# Nanobody substitutions against a DNA polymerase III delta subunit domain

The binder covers a mostly helical surface of the DNA polymerase III delta subunit C-terminal domain-containing protein from Vibrio ishigakensis. Acidic and amide side chains line this patch, with alanines toward one end.

Target sequence: MLDELSSWLDKQGEGNMPELYKVLSAGAPLQLLEFGKKNDAFEQSLAAIEQFLQADFAHPNDFTSVVLKGDTISLLSAISISLLELQKSYFAPTQSVESHQTLRSLKSKLDYQQAFDMTQRLNQLVEQLTTHTGLNQELLISQWLIESKC

Starting nanobody: QVQLQESGGGLVQAGGSLRLSCAASGRTSSVTAMGWFRQAPGKEREFVAAIYLSSGATYDADSVKGRFAISRDNAKNTVYLQMNSLKPEDTAVYYCAALSVGGSSQTLENYDYWGQGTQVTVSS

Predicted structure:
Amino acid sequence: MLDELSSWLDKQGEGNMPELYKVLSAGAPLQLLEFGKKNDAFEQSLAAIEQFLQADFAHPNDFTSVVLKGDTISLLSAISISLLELQKSYFAPTQSVESHQTLRSLKSKLDYQQAFDMTQRLNQLVEQLTTHTGLNQELLISQWLIESKC
Amino acid sequence: QVQLQESGGGLVQAGGSLRLSCAASGRTSSVTAMGWFRQAPGKEREFVAAIYLSSGATYDADSVKGRFAISRDNAKNTVYLQMNSLKPEDTAVYYCAALSVGGSSQTLENYDYWGQGTQVTVSS
Repeated sequence: MLDELSSWLDKQGEGNMPELYKVLSAGAPLQLLEFGKKNDAFEQSLAAIEQFLQADFAHPNDFTSVVLKGDTISLLSAISISLLELQKSYFAPTQSVESHQTLRSLKSKLDYQQAFDMTQRLNQLVEQLTTHTGLNQELLISQWLIESKC
Repeated sequence: QVQLQESGGGLVQAGGSLRLSCAASGRTSSVTAMGWFRQAPGKEREFVAAIYLSSGATYDADSVKGRFAISRDNAKNTVYLQMNSLKPEDTAVYYCAALSVGGSSQTLENYDYWGQGTQVTVSS
């Protein structure tokens, strides 16, 4: 488990390891191992969130499609950690946010309370998806993103 | 919508280096990643390298890992492919491509916009 994460980090660290990825990998939970296998989908998921929140009349299907094609729990968990970094950035300089243009953009669009609520609802969604079967995952994930715009 | 223009291709001796450039214009704010693909004679187009413009995260094909490096200059809406230790097997038309949202940067079918391609020929 940790050996696979370390090997994956070595391949990603060939001179261009983003600060956010260092935070994600330091968490070393099982979902981060799966995130390491799907980190391209992670970048896509963050971009989809940003584009959805910037658009006047947007549909969340780009986001839900990316997340459902990948390792859903690992991606949502990585997004939750990224939103925690965003929350920290309202109170102190946070390199993982300052070095990631998408997170800087989200910081300018969301205030602290919105980022907090968004994170809390995401954590509840992840718990729900990990403890139950037969759920309509596409609907629940879409609902989470739609509610983040309110 | 997004126009891509490659440059920097040419003829080079084995062991040499080239740097490809790809300038993006148009509605570039929707572009999340840019990448390079190549198509050798008689082969299918294949992934070479990609970079996410927001984070700088990069992905390289195993066949070029350690020899090629993709980089970006967001101020110029330009990505570069530094190609070192070139081999005759690297001979191909190199295409720049841009990806919005909707899939892996390593998958050809997910890319929305393509350049015209630039020829790289590596002589033995």

Structures and effects alike are computed, with each variant judged by a predicted interface score and nothing measured in a lab. Numbering is sequential along each chain and follows no antibody scheme.

## CDR3 along the target helix

Changing binder Gly103 to Val is predicted to destabilize the complex. The glycine backbone hydrogen-bonds to target Gln44, whereas the variant cannot be placed reliably. A branched side chain may crowd this close approach or restrict the loop's shape.

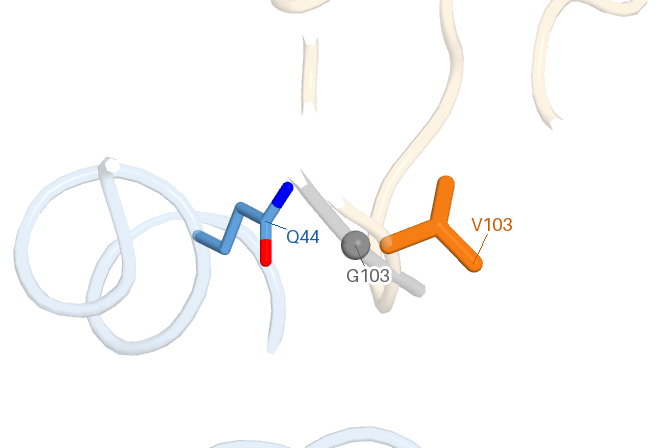
Gly103 to Val near target Gln44, with the old side chain gray, the new one orange and target residues blue. Each close-up shows one of several predicted models, with close polar atoms joined by dashes; the discussion ignores those that don't recur across predictions.

With binder Val101 to Leu, predicted affinity rises. Valine rests against target Ala47, Ala48, Gln51 and Asp62, and leucine keeps these contacts except for Gln51. Its longer hydrophobic side chain may fit the alanine-lined surface better. Leu101 enters the working design.

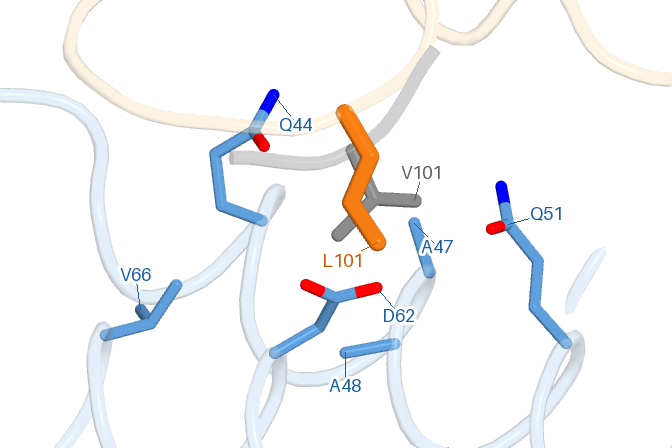
Val101 to Leu among target Ala47, Ala48, Gln51 and Asp62.

## CDR2 across the target surface

Binder Ser54 to Asn comes out behind in the prediction. Both residues make a backbone-to-backbone hydrogen bond with target Gln101 and a hydrogen bond to target Thr102. Asparagine loses the packing against that threonine, however, and binder Ser104 loses its bond to target Asp40. The larger amide may shift how the nanobody sits.

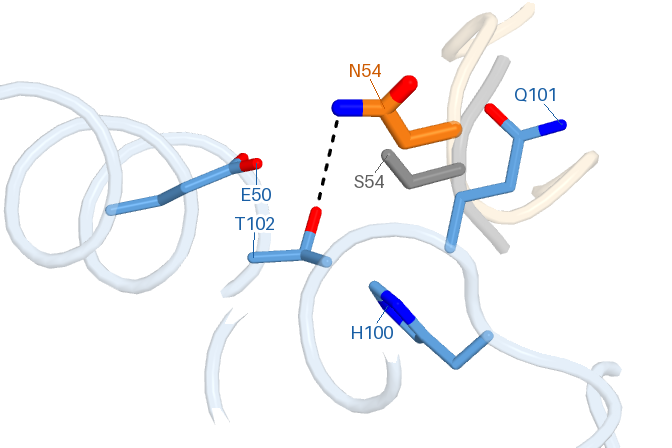
Ser54 to Asn beside target Gln101 and Thr102.

Predicted affinity is lower with binder Leu53 to His. Either side chain only grazes target Gln101, so direct contacts explain little. Binder Ala57 loses contact with target Tyr21, hinting at a change in the loop.

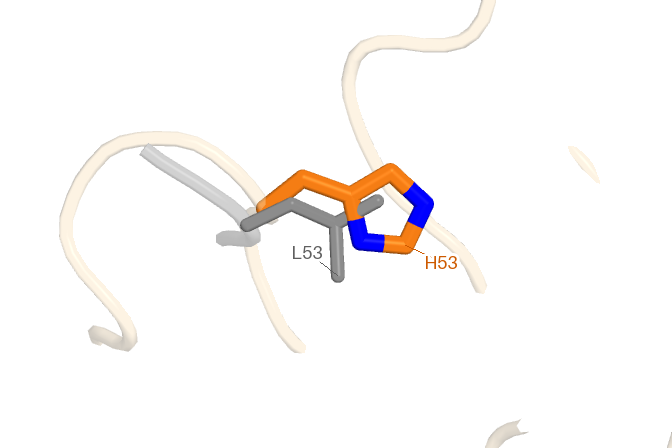
Leu53 to His, with no target residue near enough to draw.

Replacing binder Gly56 with His is inferior by the score. The position just brushes target Pro18 before and after, but the backbone bond from binder Gly102 to target Gln44 disappears. Glycine may permit a turn that helps seat the whole binder.

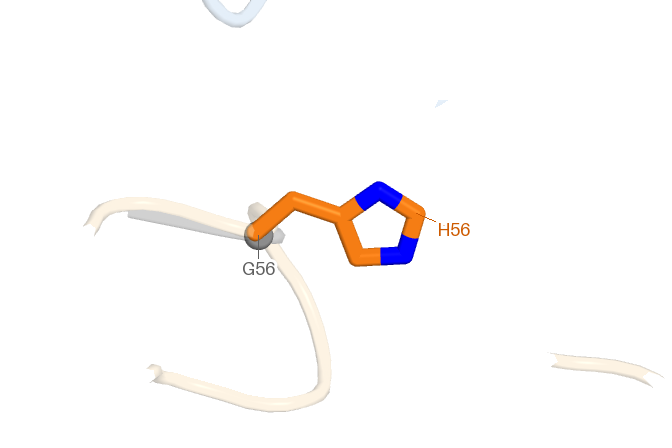
Gly56 to His, with no target residue within drawing range.

Predicted affinity falls sharply for binder Tyr52 to Ser. Tyrosine lies against target Asp40, Glu43 and Gln44 and hydrogen-bonds to Asp40 and Gln44. The serine variant has no dependable binding position, probably because it keeps a hydroxyl but lacks the ring's reach and surface.

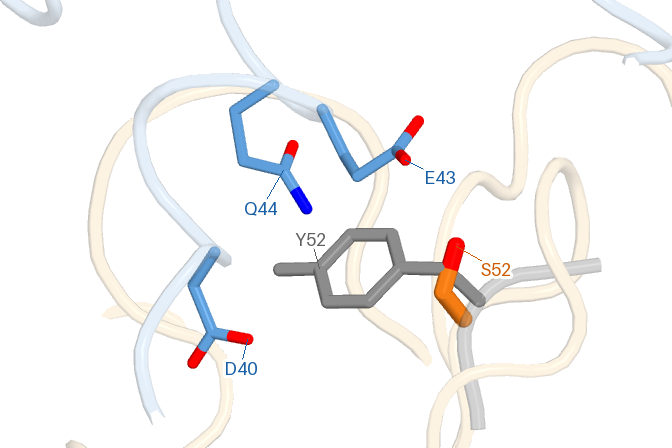
Tyr52 to Ser facing target Asp40, Glu43 and Gln44.

## CDR3 around target Gln44

Binder Leu99 to Tyr is predicted to destabilize the complex greatly. Leucine hardly meets target Gln44, while tyrosine presses against it and adds a hydrogen bond. These gains do not explain the outcome, though the ring might disturb the arrangement of CDR3.

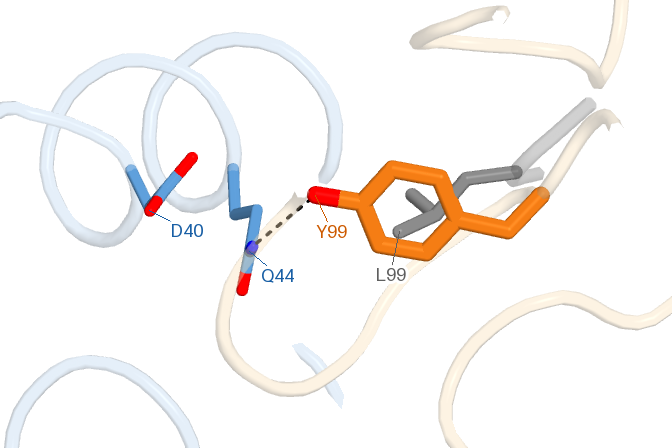
Leu99 to Tyr near target Asp40 and Gln44.

For binder Gly102 to Ala, predicted affinity falls. The backbone bond to target Gln44 gives way to faint contact with target Ala48 and Gln51. Binder Thr32 also leaves target Ala47, and hydrogen bonds are lost from binder Tyr52 to target Gln44 and from binder Ser54 to target Thr102. In this background, the added methyl seems to accompany a wider shift.

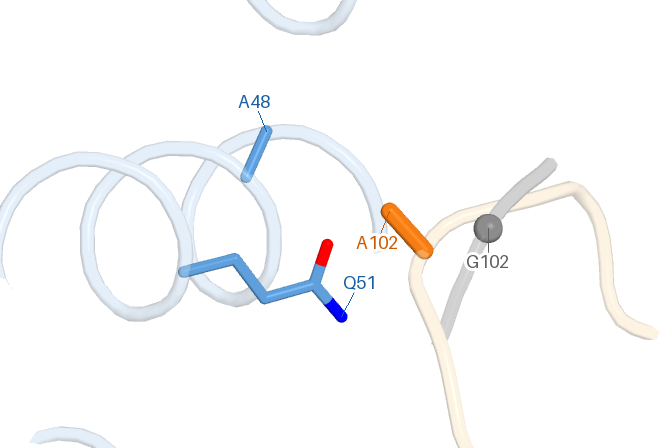
Gly102 to Ala near target Ala48 and Gln51, with the old binder overlaid on the new pose.

Binder Leu99 to Val comes out far behind in the prediction. Leucine's contact with target Gln44 is marginal, yet the valine variant cannot be positioned with confidence. Since larger and smaller replacements both fare badly, leucine's shape may support the loop.

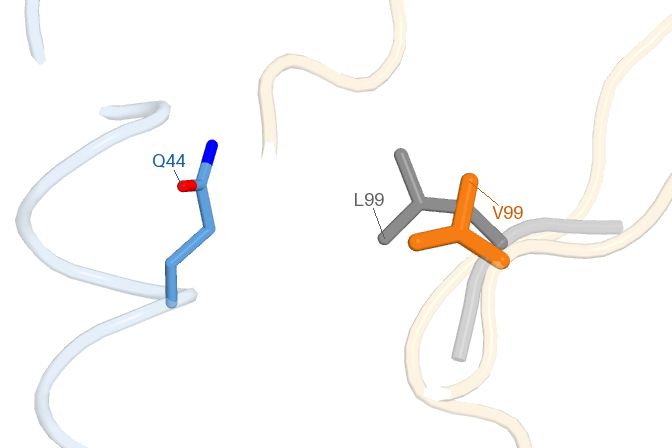
Leu99 to Val near target Gln44.

## CDR2 beside target Gln101

Changing binder Ser54 to Lys lowers predicted affinity. Lysine keeps the backbone pairing with target Gln101 and forms a salt bridge with target Glu50, but gives up serine's packing and hydrogen bond with target Thr102. Together with the asparagine result, this suggests that a snug fit beside the threonine matters more than an added charge pair.

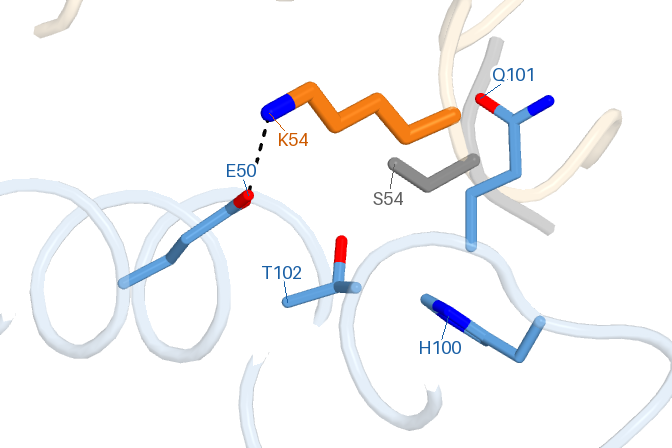
Ser54 to Lys among target Glu50, Gln101 and Thr102.

## CDR3 toward the target alanines

Binder Ser100 to Arg is superior by the score. Serine skims target Gln51, arginine has no persistent target contact, and binder Ser104 loses its bond to target Asp40. The contacts leave the gain unexplained, although longer-range attraction to this acidic surface is possible. Arg100 is carried forward.

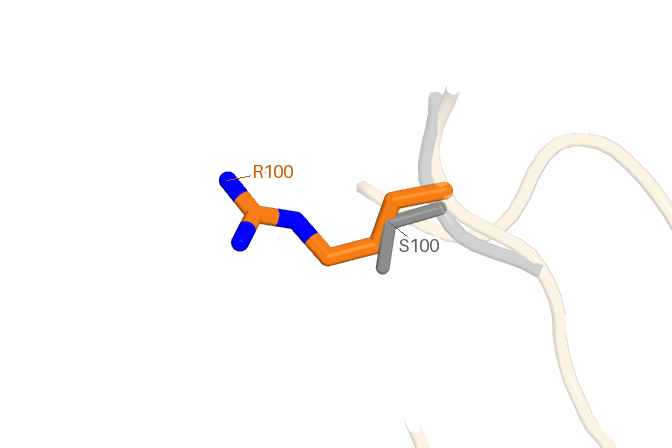
Ser100 to Arg, with no target residue close enough to show.

Predicted affinity is much lower with binder Leu101 to Asn. Leucine now nestles against target Gln44, Ala48 and Asp62, while the asparagine variant has no reliable placement. The two are similar in size, so hydrophobic character is probably what this site needs.

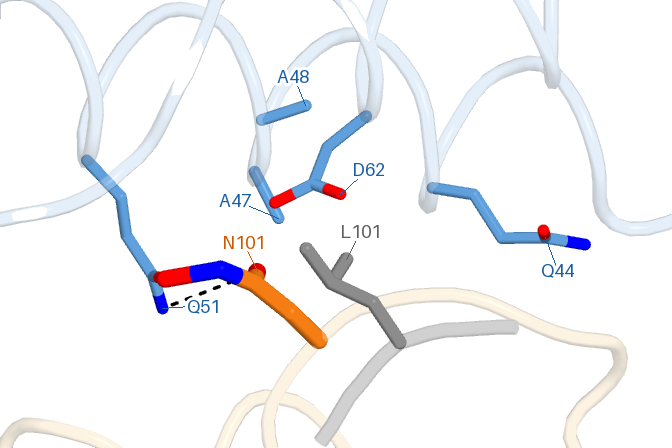
Leu101 to Asn among target Gln44, Ala48 and Asp62.

## CDR2 and the target from Pro18 to Glu43

Binder Ser55 to Tyr is strongly inferior by the score. Serine sits against target Pro18 and hydrogen-bonds to target Glu43. With tyrosine the modelled arrangement becomes uncertain, perhaps because the ring is too large for the gap.

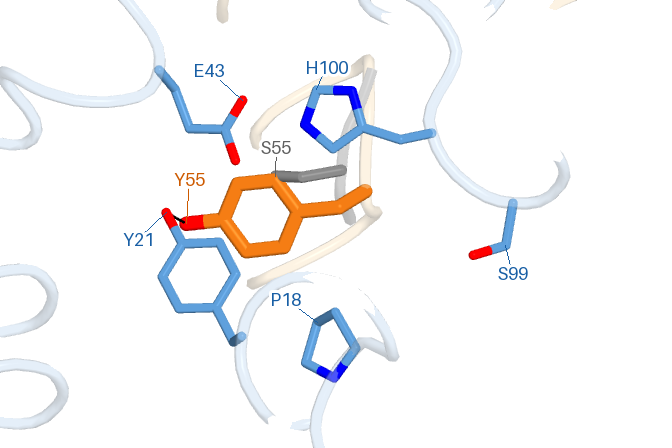
Ser55 to Tyr near target Pro18, Tyr21 and Glu43.

Binder Tyr59 to His is predicted to stabilize the complex greatly. Tyrosine contacts target Lys37 and Asn39 and hydrogen-bonds to the backbone of target Asn39 and Asp40. Histidine stays against Lys37 and bonds to Asn39. Binder Tyr52 trades packing with target Gln44 for Asn39, binder Thr32 reaches Gln44, and binder Leu101 leaves target Ala48. The smaller polar ring may let the surfaces settle together better. His59 joins the working design.

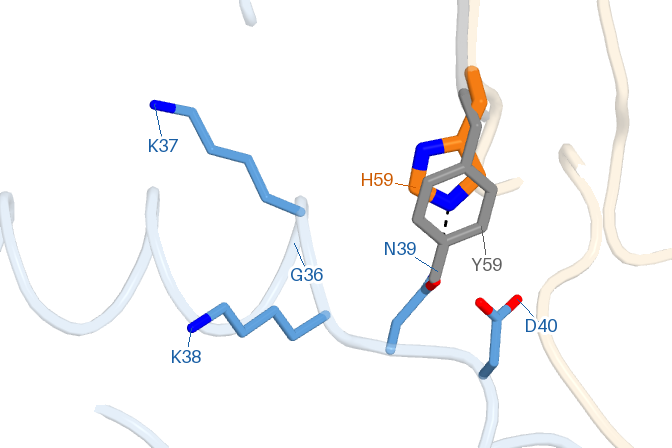
Tyr59 to His beside target Lys37, Asn39 and Asp40.

With binder Ser55 to Leu, predicted affinity drops steeply. Serine fits against target Pro18 and His100 and bonds to target Glu43, whereas the leucine variant yields no trustworthy arrangement. Like tyrosine, leucine is bulkier, and it has no hydroxyl to offer the glutamate.

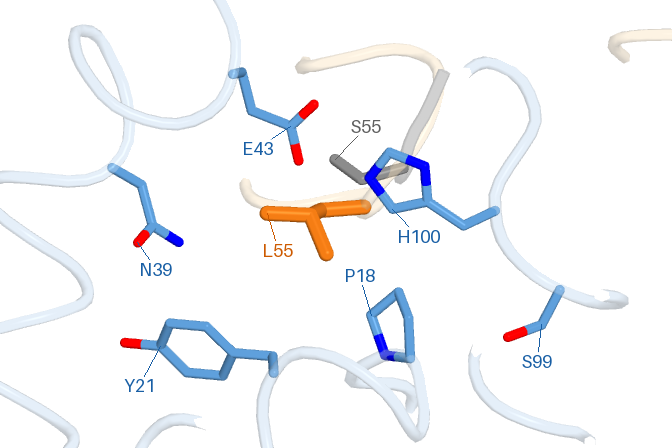
Ser55 to Leu among target Pro18, Glu43 and His100.

## The CDR3 backbone at target Gln44

Binder Gly102 to Ala, now made alongside Arg100 and His59, comes out about even in the prediction. This time the backbone bond to target Gln44 survives. Binder Leu101 regains target Ala48, while binder Thr32 loses target Gln44. The methyl's cost thus appears to depend on the surrounding design, and glycine stays.

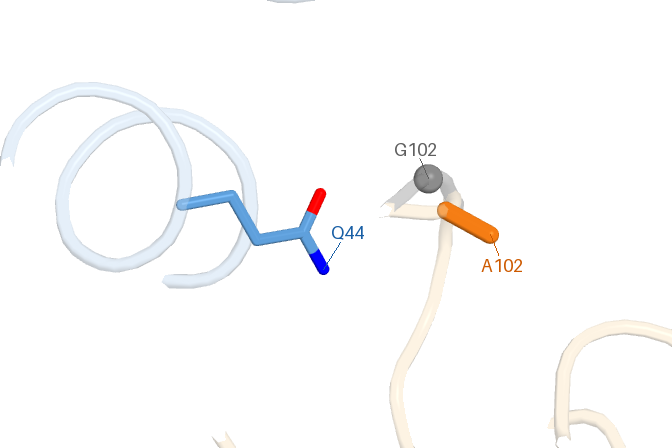
Gly102 to Ala beside target Gln44.

## The whole interface

The best design combines Val101 to Leu, Ser100 to Arg and Tyr59 to His. It comes out far ahead of the start in the prediction, with a confidently modelled interface.

Final nanobody: QVQLQESGGGLVQAGGSLRLSCAASGRTSSVTAMGWFRQAPGKEREFVAAIYLSSGATHDADSVKGRFAISRDNAKNTVYLQMNSLKPEDTAVYYCAALRLGGSSQTLENYDYWGQGTQVTVSS

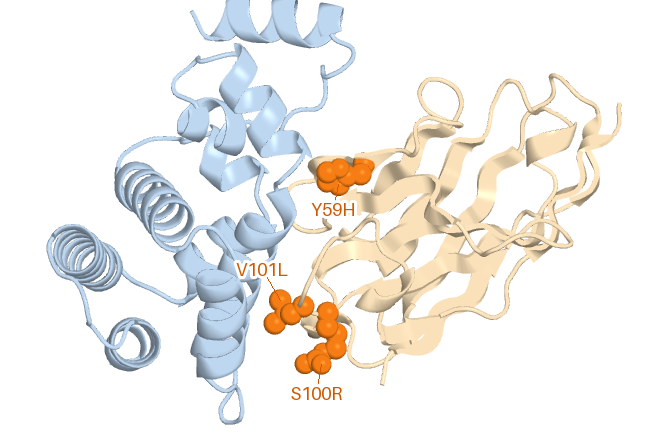
The final complex, with the target pale blue, the binder pale orange and the substituted side chains as orange spheres.

The predictions favor a binder centred on target Asp40, Glu43 and Gln44. Binder Tyr52 supplies an aromatic ring and hydrogen bonds there, the backbones of binder Gly102 and Gly103 bond to Gln44, and binder Ser105 bonds to Asp40.

Around that centre, they favor small hydroxyl side chains at binder 54, beside target Gln101 and Thr102, and at binder 55, facing target Glu43. Binder 59 prefers histidine near target Lys37 and Asn39, and binder 101 prefers hydrophobic leucine between target Gln44 and Asp62. Arginine at binder 100 and leucines at 53 and 99 are favored despite little direct contact.

The changes to avoid, by these predictions, are added bulk at binder 54, 55, 56 or 103, a shortened side chain at 52, a polar one at 101, and reshaping 99. Alanine at binder 102 is neutral at best, and a new hydrogen bond or salt bridge does not by itself raise predicted affinity.